Antibody Fv design against a STAS/SEC14 domain-containing protein

Target, a STAS/SEC14 domain-containing protein from Nonlabens (possibly a single domain): MRPIKYIELGYAEIFIFQDYLINQIKDGVTVSMEHVHVLRDIIEENFGDRDLVYISNRVGSYSVDPLVYPQVTLIDNLLGMAIITDNVLHEKSVQFEQLFYKRELKVFKTFEDSIAWAAGLVRKAKEAARLE

Starting Fv, with each chain numbered sequentially: VH: DVQLQESGPSLVKPSQTLSLTCSVTGDSIKVPYFSWIRKFPGNRLEYMGYVDIQGNTKYNPSLKSRISITRDTSKNQYYLDLNSVTTEDTATYYCANLLDNYWGQGTLVTVSA VL: DIVLTQSPATLSVTPGNSVSLSCRASQSIRKLLHWYQQKSHESPRLLIKAASRLESGIPSRFSGSGSGTDFTLSINSVETEDFGMYFCQQSYTSNYTFGGGTKLEIK

The predicted pose of the binder on its target:
């Protein structure tokens, strides 16, 4: 599977696909407001107003400023977050994140399952818009 | 499903510390931070700052030498302390989470000699 | 600090007419602009989030638009319960700021 675009940020790598992006944040990073603004720029440039899913591939240990969660929720066309991990410590962190992230959030062990879920979310959102 | 209520004195003398309490009930564990906002006579709103669930704070730079926002997780309470008040600090004080649209009813504090 | 300038300061309108309220930011804040209504003796109420997202329970006669520095709140066919203060608020920085407000009053 090949991304449409690869973006190296120093603190993270982002892989752009048609209806989702994959973000891999490096060890030791604290995700803050400034990182969310960069993500907003990337989403606007590569998706515009088209719906997408954010896929977090948790290969490193990083932390998230709690202010980030409501800020990510304000990205209207970001339908949900998939998290790819098989690390028990990351699973406990996800339980914490589920309390603050107010949109769809789901954990997977494989890219294939996360991508299938993402496609389902995008399709569901398109159907909901037509019926309204 | 989250309720906020401010409490504290309605009258404070100049040079004293204004101390207010925000009592939170309901499902507050799902709210990542709580803020203080004040409304001056003449309807101007000022964001004062917040404390997050980890205890980290960020304050409005215009207040940072005088303001302290703290929490007591065992009591589910959030506190505002504003030092060295003047009559310019007369306002209605709200505790809130703006983006989740939770607001207390507000409490008027008058600073007068 | 990001300064939000609201205009007009006061808007007099006959119920049934439509109005637009302006909020201008001193720098681009993307779509991170929110609209609140505050009636006398009440706490503010969120109407619109992220420039154009209508909050649950808010009548569809309210709408928002804009991006960057220029934002508009529109009220189609104003009703008597709509009179009061309207504030914009930015969340682009962690030091949130409010506009000075627009008072919507009966003509």

All structures and binding outcomes here are predicted, and none is measured.

The first candidate pairs heavy L99->R with light L32->E and falls far behind the starting design in the prediction. Heavy L99, in CDR-H3, only grazes target Q71 and L74, while light L32, in CDR-L1, rests against target R40 and L74. Placing charges beside that nonpolar target leucine may be costly, but the variant has no reliable pose to show which swap matters. The starting design remains the current lead.

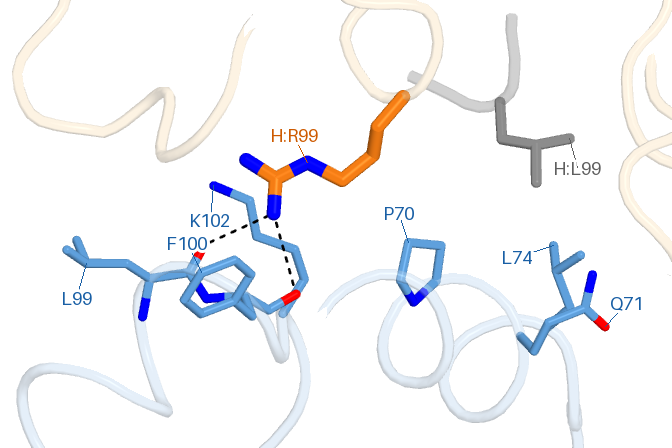
Heavy L99->R near target P70, Q71 and L74, with the old side chain in gray, the new one in orange and target residues in blue. Dashes in these pictures mark polar contacts in a single prediction; the description keeps to bonds found in a majority of the models.

Light R53->E with light S91->Q is strongly disfavored by the calculation. Light R53, in CDR-L2, sits near the like charge of target R103, so a glutamate looks reasonable on paper. Light S91, in CDR-L3, lightly brushes target M33, Q71 and L74. The variant cannot be placed with confidence, and these contacts do not explain the loss.

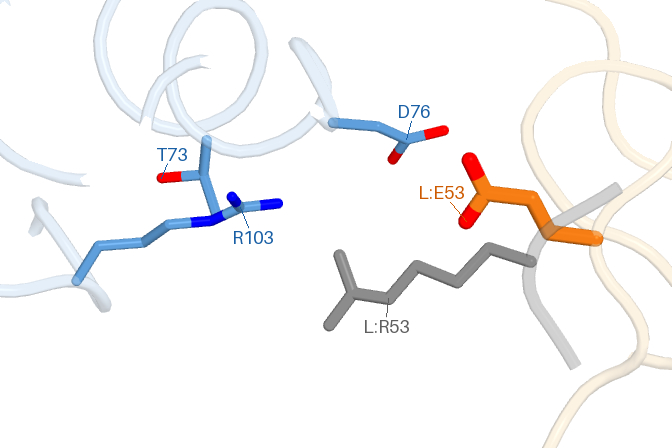
Light R53->E beside target T73, D76 and R103.

Heavy I53->W, alone, is predicted to bind more tightly. Both side chains at this CDR-H2 position lie against target F96 and F100, but the broad indole probably covers the aromatic pair better than isoleucine does. Heavy Y33 also gains contact with target P66, and heavy L99 with target P70. This candidate becomes the current lead.

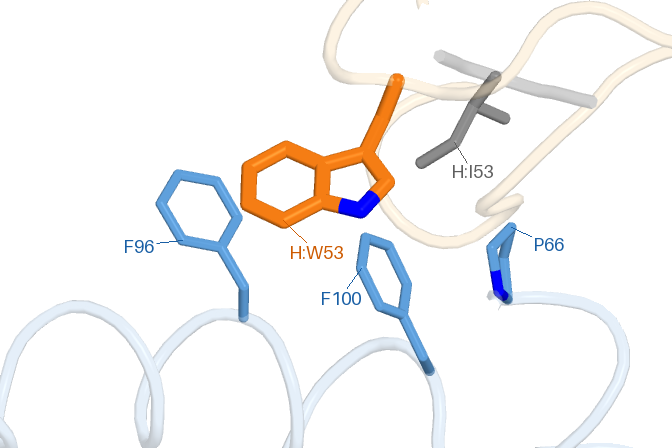
Heavy I53->W with target P66, F96 and F100.

Heavy V31->F and heavy Y33->R, both in CDR-H1, underperform badly in silico. In the current lead, heavy V31 hardly reaches target F100, and heavy Y33 leans on target P66 and L67. A charged arginine plausibly suits that nonpolar patch less well than a ring. With no dependable pose, though, the added bulk of the phenylalanine cannot be excluded as the cause.

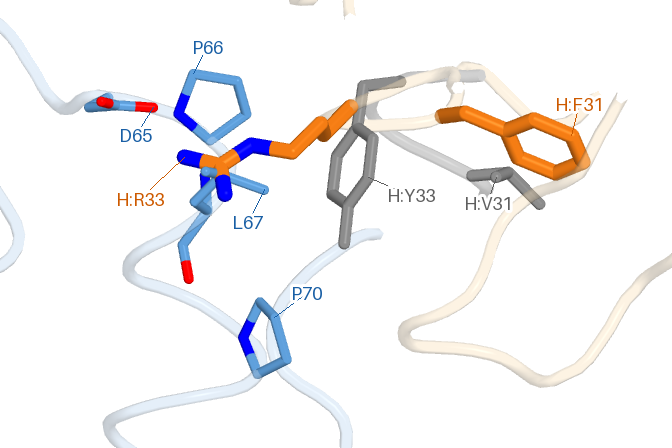
Heavy Y33->R and V31->F laid onto the earlier design's pose, with target D65, P66, L67 and P70.

With light S91->A and light T93->V, the Fv is predicted to bind much more weakly. Light S91 in the current lead hydrogen-bonds to target Q71 through both backbone and side chain, while light T93 just skims target M33. Alanine lacks the hydroxyl, which may contribute. The variant yields no trustworthy complex, and neither swap is kept.

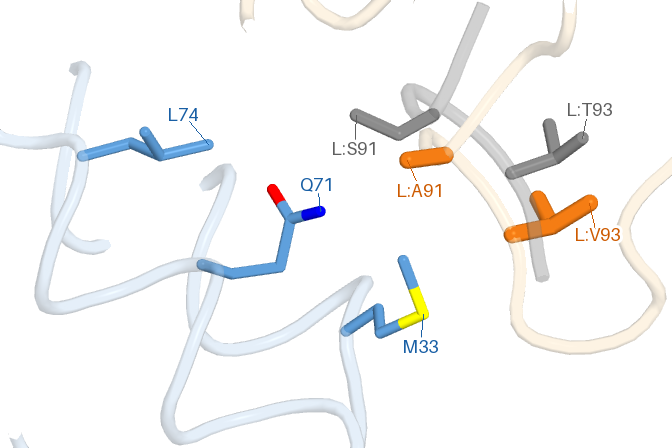
Light S91->A and T93->V near target M33, Q71 and L74.

Heavy Y50->F together with light L32->D comes out ahead in the prediction. Where light L32 simply lay against target R40 and L74, the aspartate forms a salt bridge with R40 and a hydrogen bond to target Q71 while still touching L74. In CDR-H2, heavy F50 gives up the tyrosine's hydrogen bond to target D65, keeps target L67 and adds P66. Nearby, heavy Y33 shifts from target P66 and L67 to P70 and F100, heavy P32 reaches target L99, and heavy L99 leaves target P70.

The aspartate's polar contacts are a plausible source of the gain, though the swaps are not tested separately. Glutamate here was part of a much poorer candidate, so either side-chain length matters or the accompanying heavy L99->R did the damage. Both new swaps enter the current lead.

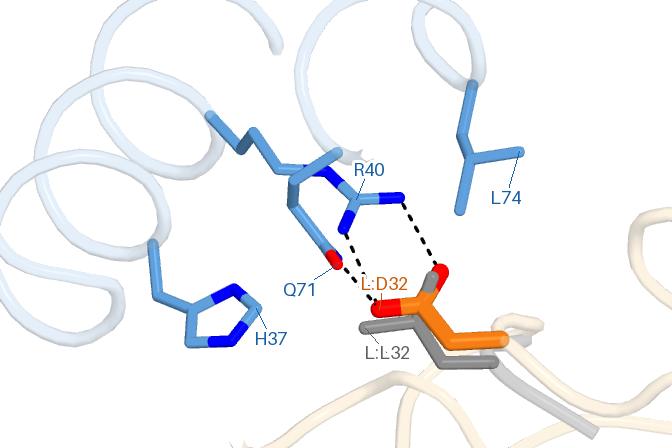
Light L32->D among target H37, R40, Q71 and L74.

The calculation heavily disfavors light R30->K combined with light D32->S. Light R30, in CDR-L1, bridges to both target D41 and E44 and lies along target R40 despite their like charge. Lysine retains only the D41 bridge. Light S32 hydrogen-bonds to target R40 and Q71 but loses the salt bridge and the contact with target L74. Together the swaps thin the charge network on this helix, which likely explains the drop.

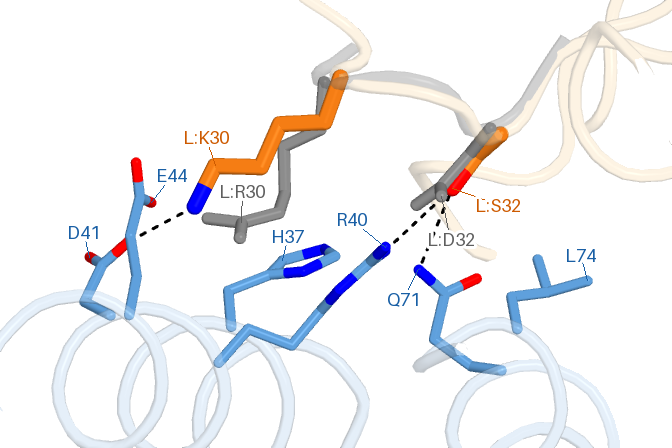
Light R30->K and D32->S with target R40, D41, E44, Q71 and L74.

Heavy P32->G plus light T93->L underperforms in silico. The heavy P32 ring nestles against target L99 and F100, whereas glycine scarcely meets F100 and may loosen CDR-H1. Light position 93 stays in marginal contact with target M33 either way. Heavy V31 picks up target L99, and heavy Y33 takes over target P66 from heavy D52, but the rearrangement apparently does not compensate.

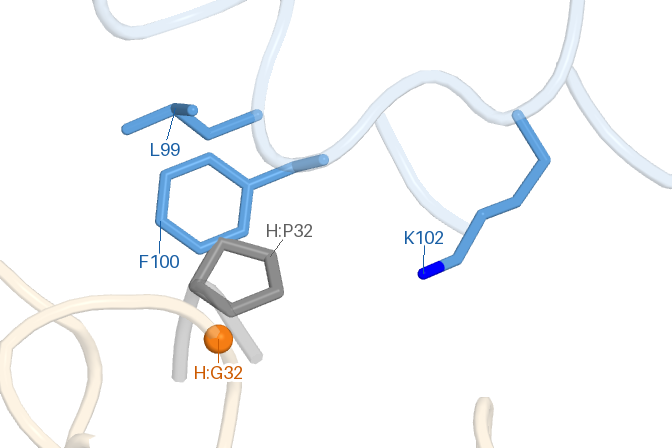
Heavy P32->G next to target L99, F100 and K102.

The single swap light S91->Y lands far behind the current lead in the prediction. The serine now makes only glancing contact with target M33, Q71 and L74, and tyrosine presses directly on the latter two. However, light D32 loses target L74, and heavy-chain contacts reshuffle, with heavy P32 leaving target L99 and heavy Y33 trading target P70 for L67. The ring may be too large to fit without shifting the Fv.

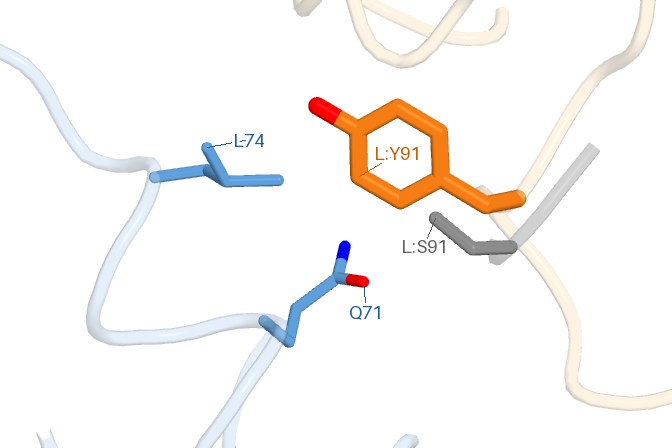
Light S91->Y beside target Q71 and L74.

Heavy N56->L with light S91->G is predicted to bind more weakly. The CDR-H2 leucine turns a faint contact with target P66 into real packing, and heavy L99 regains target P70. Glycine stays marginally near target M33 and Q71 but no longer reaches L74. The contacts do not account well for the decline, although a lost hydroxyl or a more flexible CDR-L3 could contribute. The current lead is unchanged.

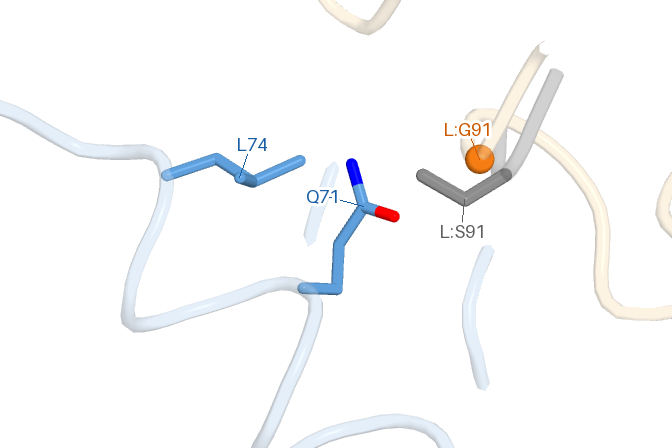
Light S91->G beside target Q71 and L74.

Heavy F50->Y, a reversion, is combined with heavy K58->M, and the pair outperforms the current lead in silico. The restored hydroxyl hydrogen-bonds to target D65 while the ring stays on target P66 and L67. Heavy M58, also in CDR-H2, gives up the lysine's salt bridge to target D65 and makes no lasting contact. Heavy I29 gains target F96, heavy P32 trades target L99 for Y69, and heavy Y33 moves from target P70 and F100 to P66. Target D65 may be better served by tyrosine than by lysine, or the resettled CDR-H1 may matter more. Neither swap can be credited alone, and both are carried forward.

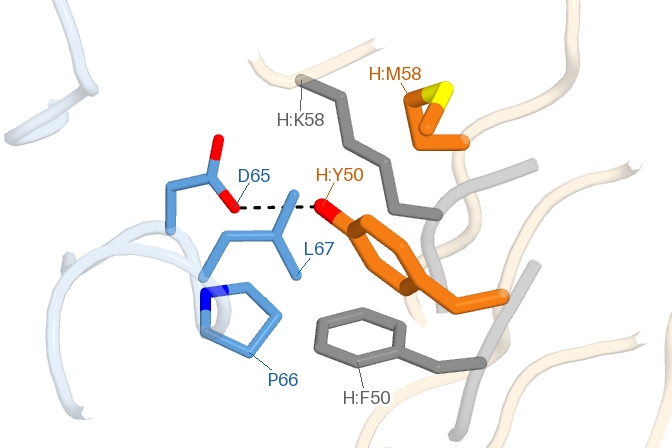
Heavy F50->Y and K58->M with target D65, P66 and L67.

Another reversion, heavy W53->I, is disfavored by the calculation. Tryptophan spans target S93, F96 and F100, while isoleucine reaches only F96. CDR-H1 suffers too, as heavy I29, K30 and P32 lose their packing against target F96, L99 and Y69, respectively. Swaps in both directions now support the large aromatic, so heavy W53 stays.

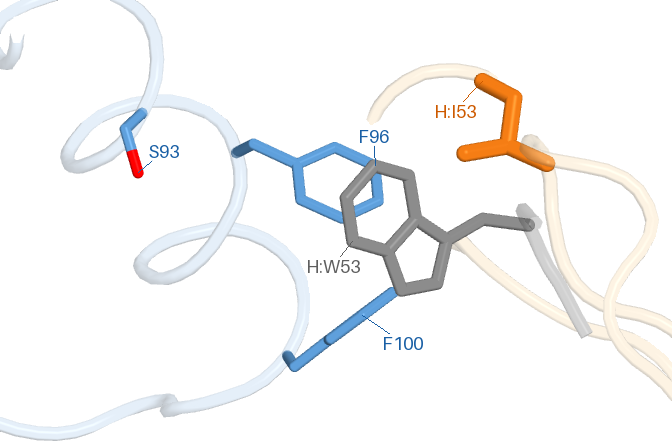
Heavy W53->I with target S93, F96 and F100.

The candidate carrying heavy K30->G and heavy Y33->W comes out behind in the prediction. Glycine preserves the backbone hydrogen bond to target K102 but has no side chain to lay against target L99. Tryptophan adds target P70 to the existing P66 and L67 contacts, yet heavy I29, P32 and Y50 lose target F96, Y69 and P66, respectively. Either a looser loop or a bulkier ring could be unsettling these neighbors.

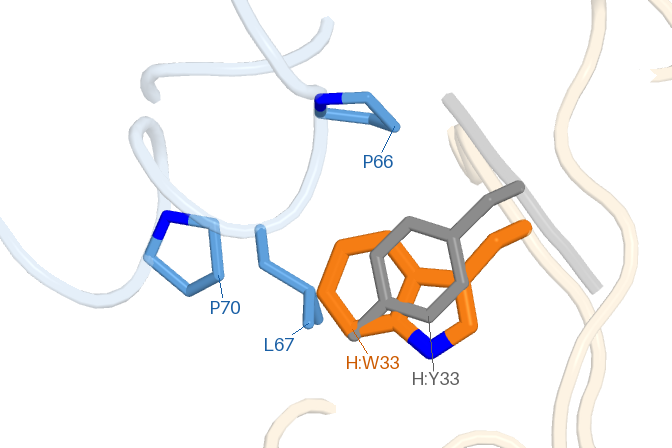
Heavy Y33->W near target P66, L67 and P70.

Light H34->L with light T93->W is predicted to bind far more weakly. Light H34, in CDR-L1, sits against target L74, and leucine finds no steady partner there. The tryptophan goes well beyond threonine's slight touch on target M33, covering M33, E34 and H37. Across the interface, heavy L99 gains target F100, but heavy I29 loses target F96 and L99, and heavy K30 loses its bond to target K102. This suggests that the Fv tilts, gaining at one edge at the other's expense. Neither swap is kept.

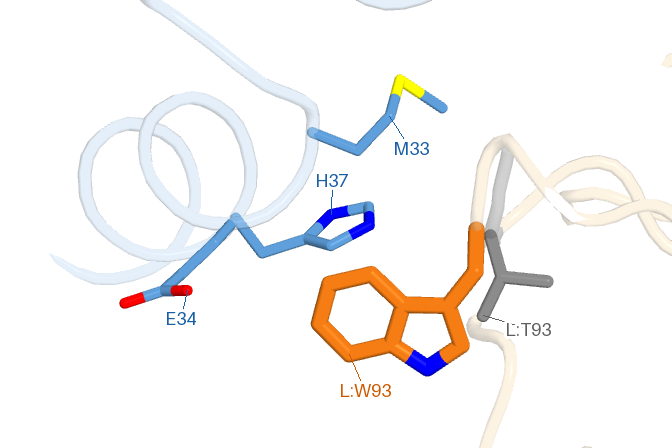
Light T93->W with target M33, E34 and H37.

The best design overall carries heavy I53->W, heavy K58->M and light L32->D. It has a confidently modelled interface and comes out far ahead of the start in the prediction.

Final Fv: VH: DVQLQESGPSLVKPSQTLSLTCSVTGDSIKVPYFSWIRKFPGNRLEYMGYVDWQGNTMYNPSLKSRISITRDTSKNQYYLDLNSVTTEDTATYYCANLLDNYWGQGTLVTVSA VL: DIVLTQSPATLSVTPGNSVSLSCRASQSIRKDLHWYQQKSHESPRLLIKAASRLESGIPSRFSGSGSGTDFTLSINSVETEDFGMYFCQQSYTSNYTFGGGTKLEIK

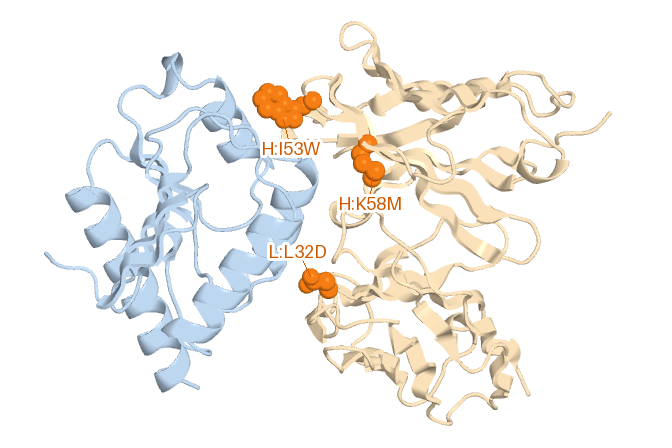
The whole final complex, with the target in pale blue, the binder in pale orange and the side chains that differ from the start as orange spheres.

Against this target, the predictions favor a heavy chain that covers nonpolar surface with rings. The best-supported choice is tryptophan at heavy 53, over target F96 and F100. Heavy I29, K30 and P32 extend that patch toward target L99 and Y69. Tyrosines at heavy 33 and 50 cover target P66 and L67, and heavy Y50, favored alongside heavy M58, also bonds to target D65.

From the light chain, the predictions favor matched charges: arginine at 30 for target D41 and E44, and aspartate at 32 for target R40 and Q71. They also favor keeping light H34 against target L74, a small serine at light 91 beside target Q71, and light R53, which bridges to target D76 in the final model despite nearby R103.

The clearest thing to avoid is a bulky ring at light 91. Paired swaps also argue, less firmly, against glycine at heavy 30 or 32 and arginine at heavy 33 or 99. Extra local packing is generally not expected to tighten binding when it dislodges established contacts elsewhere.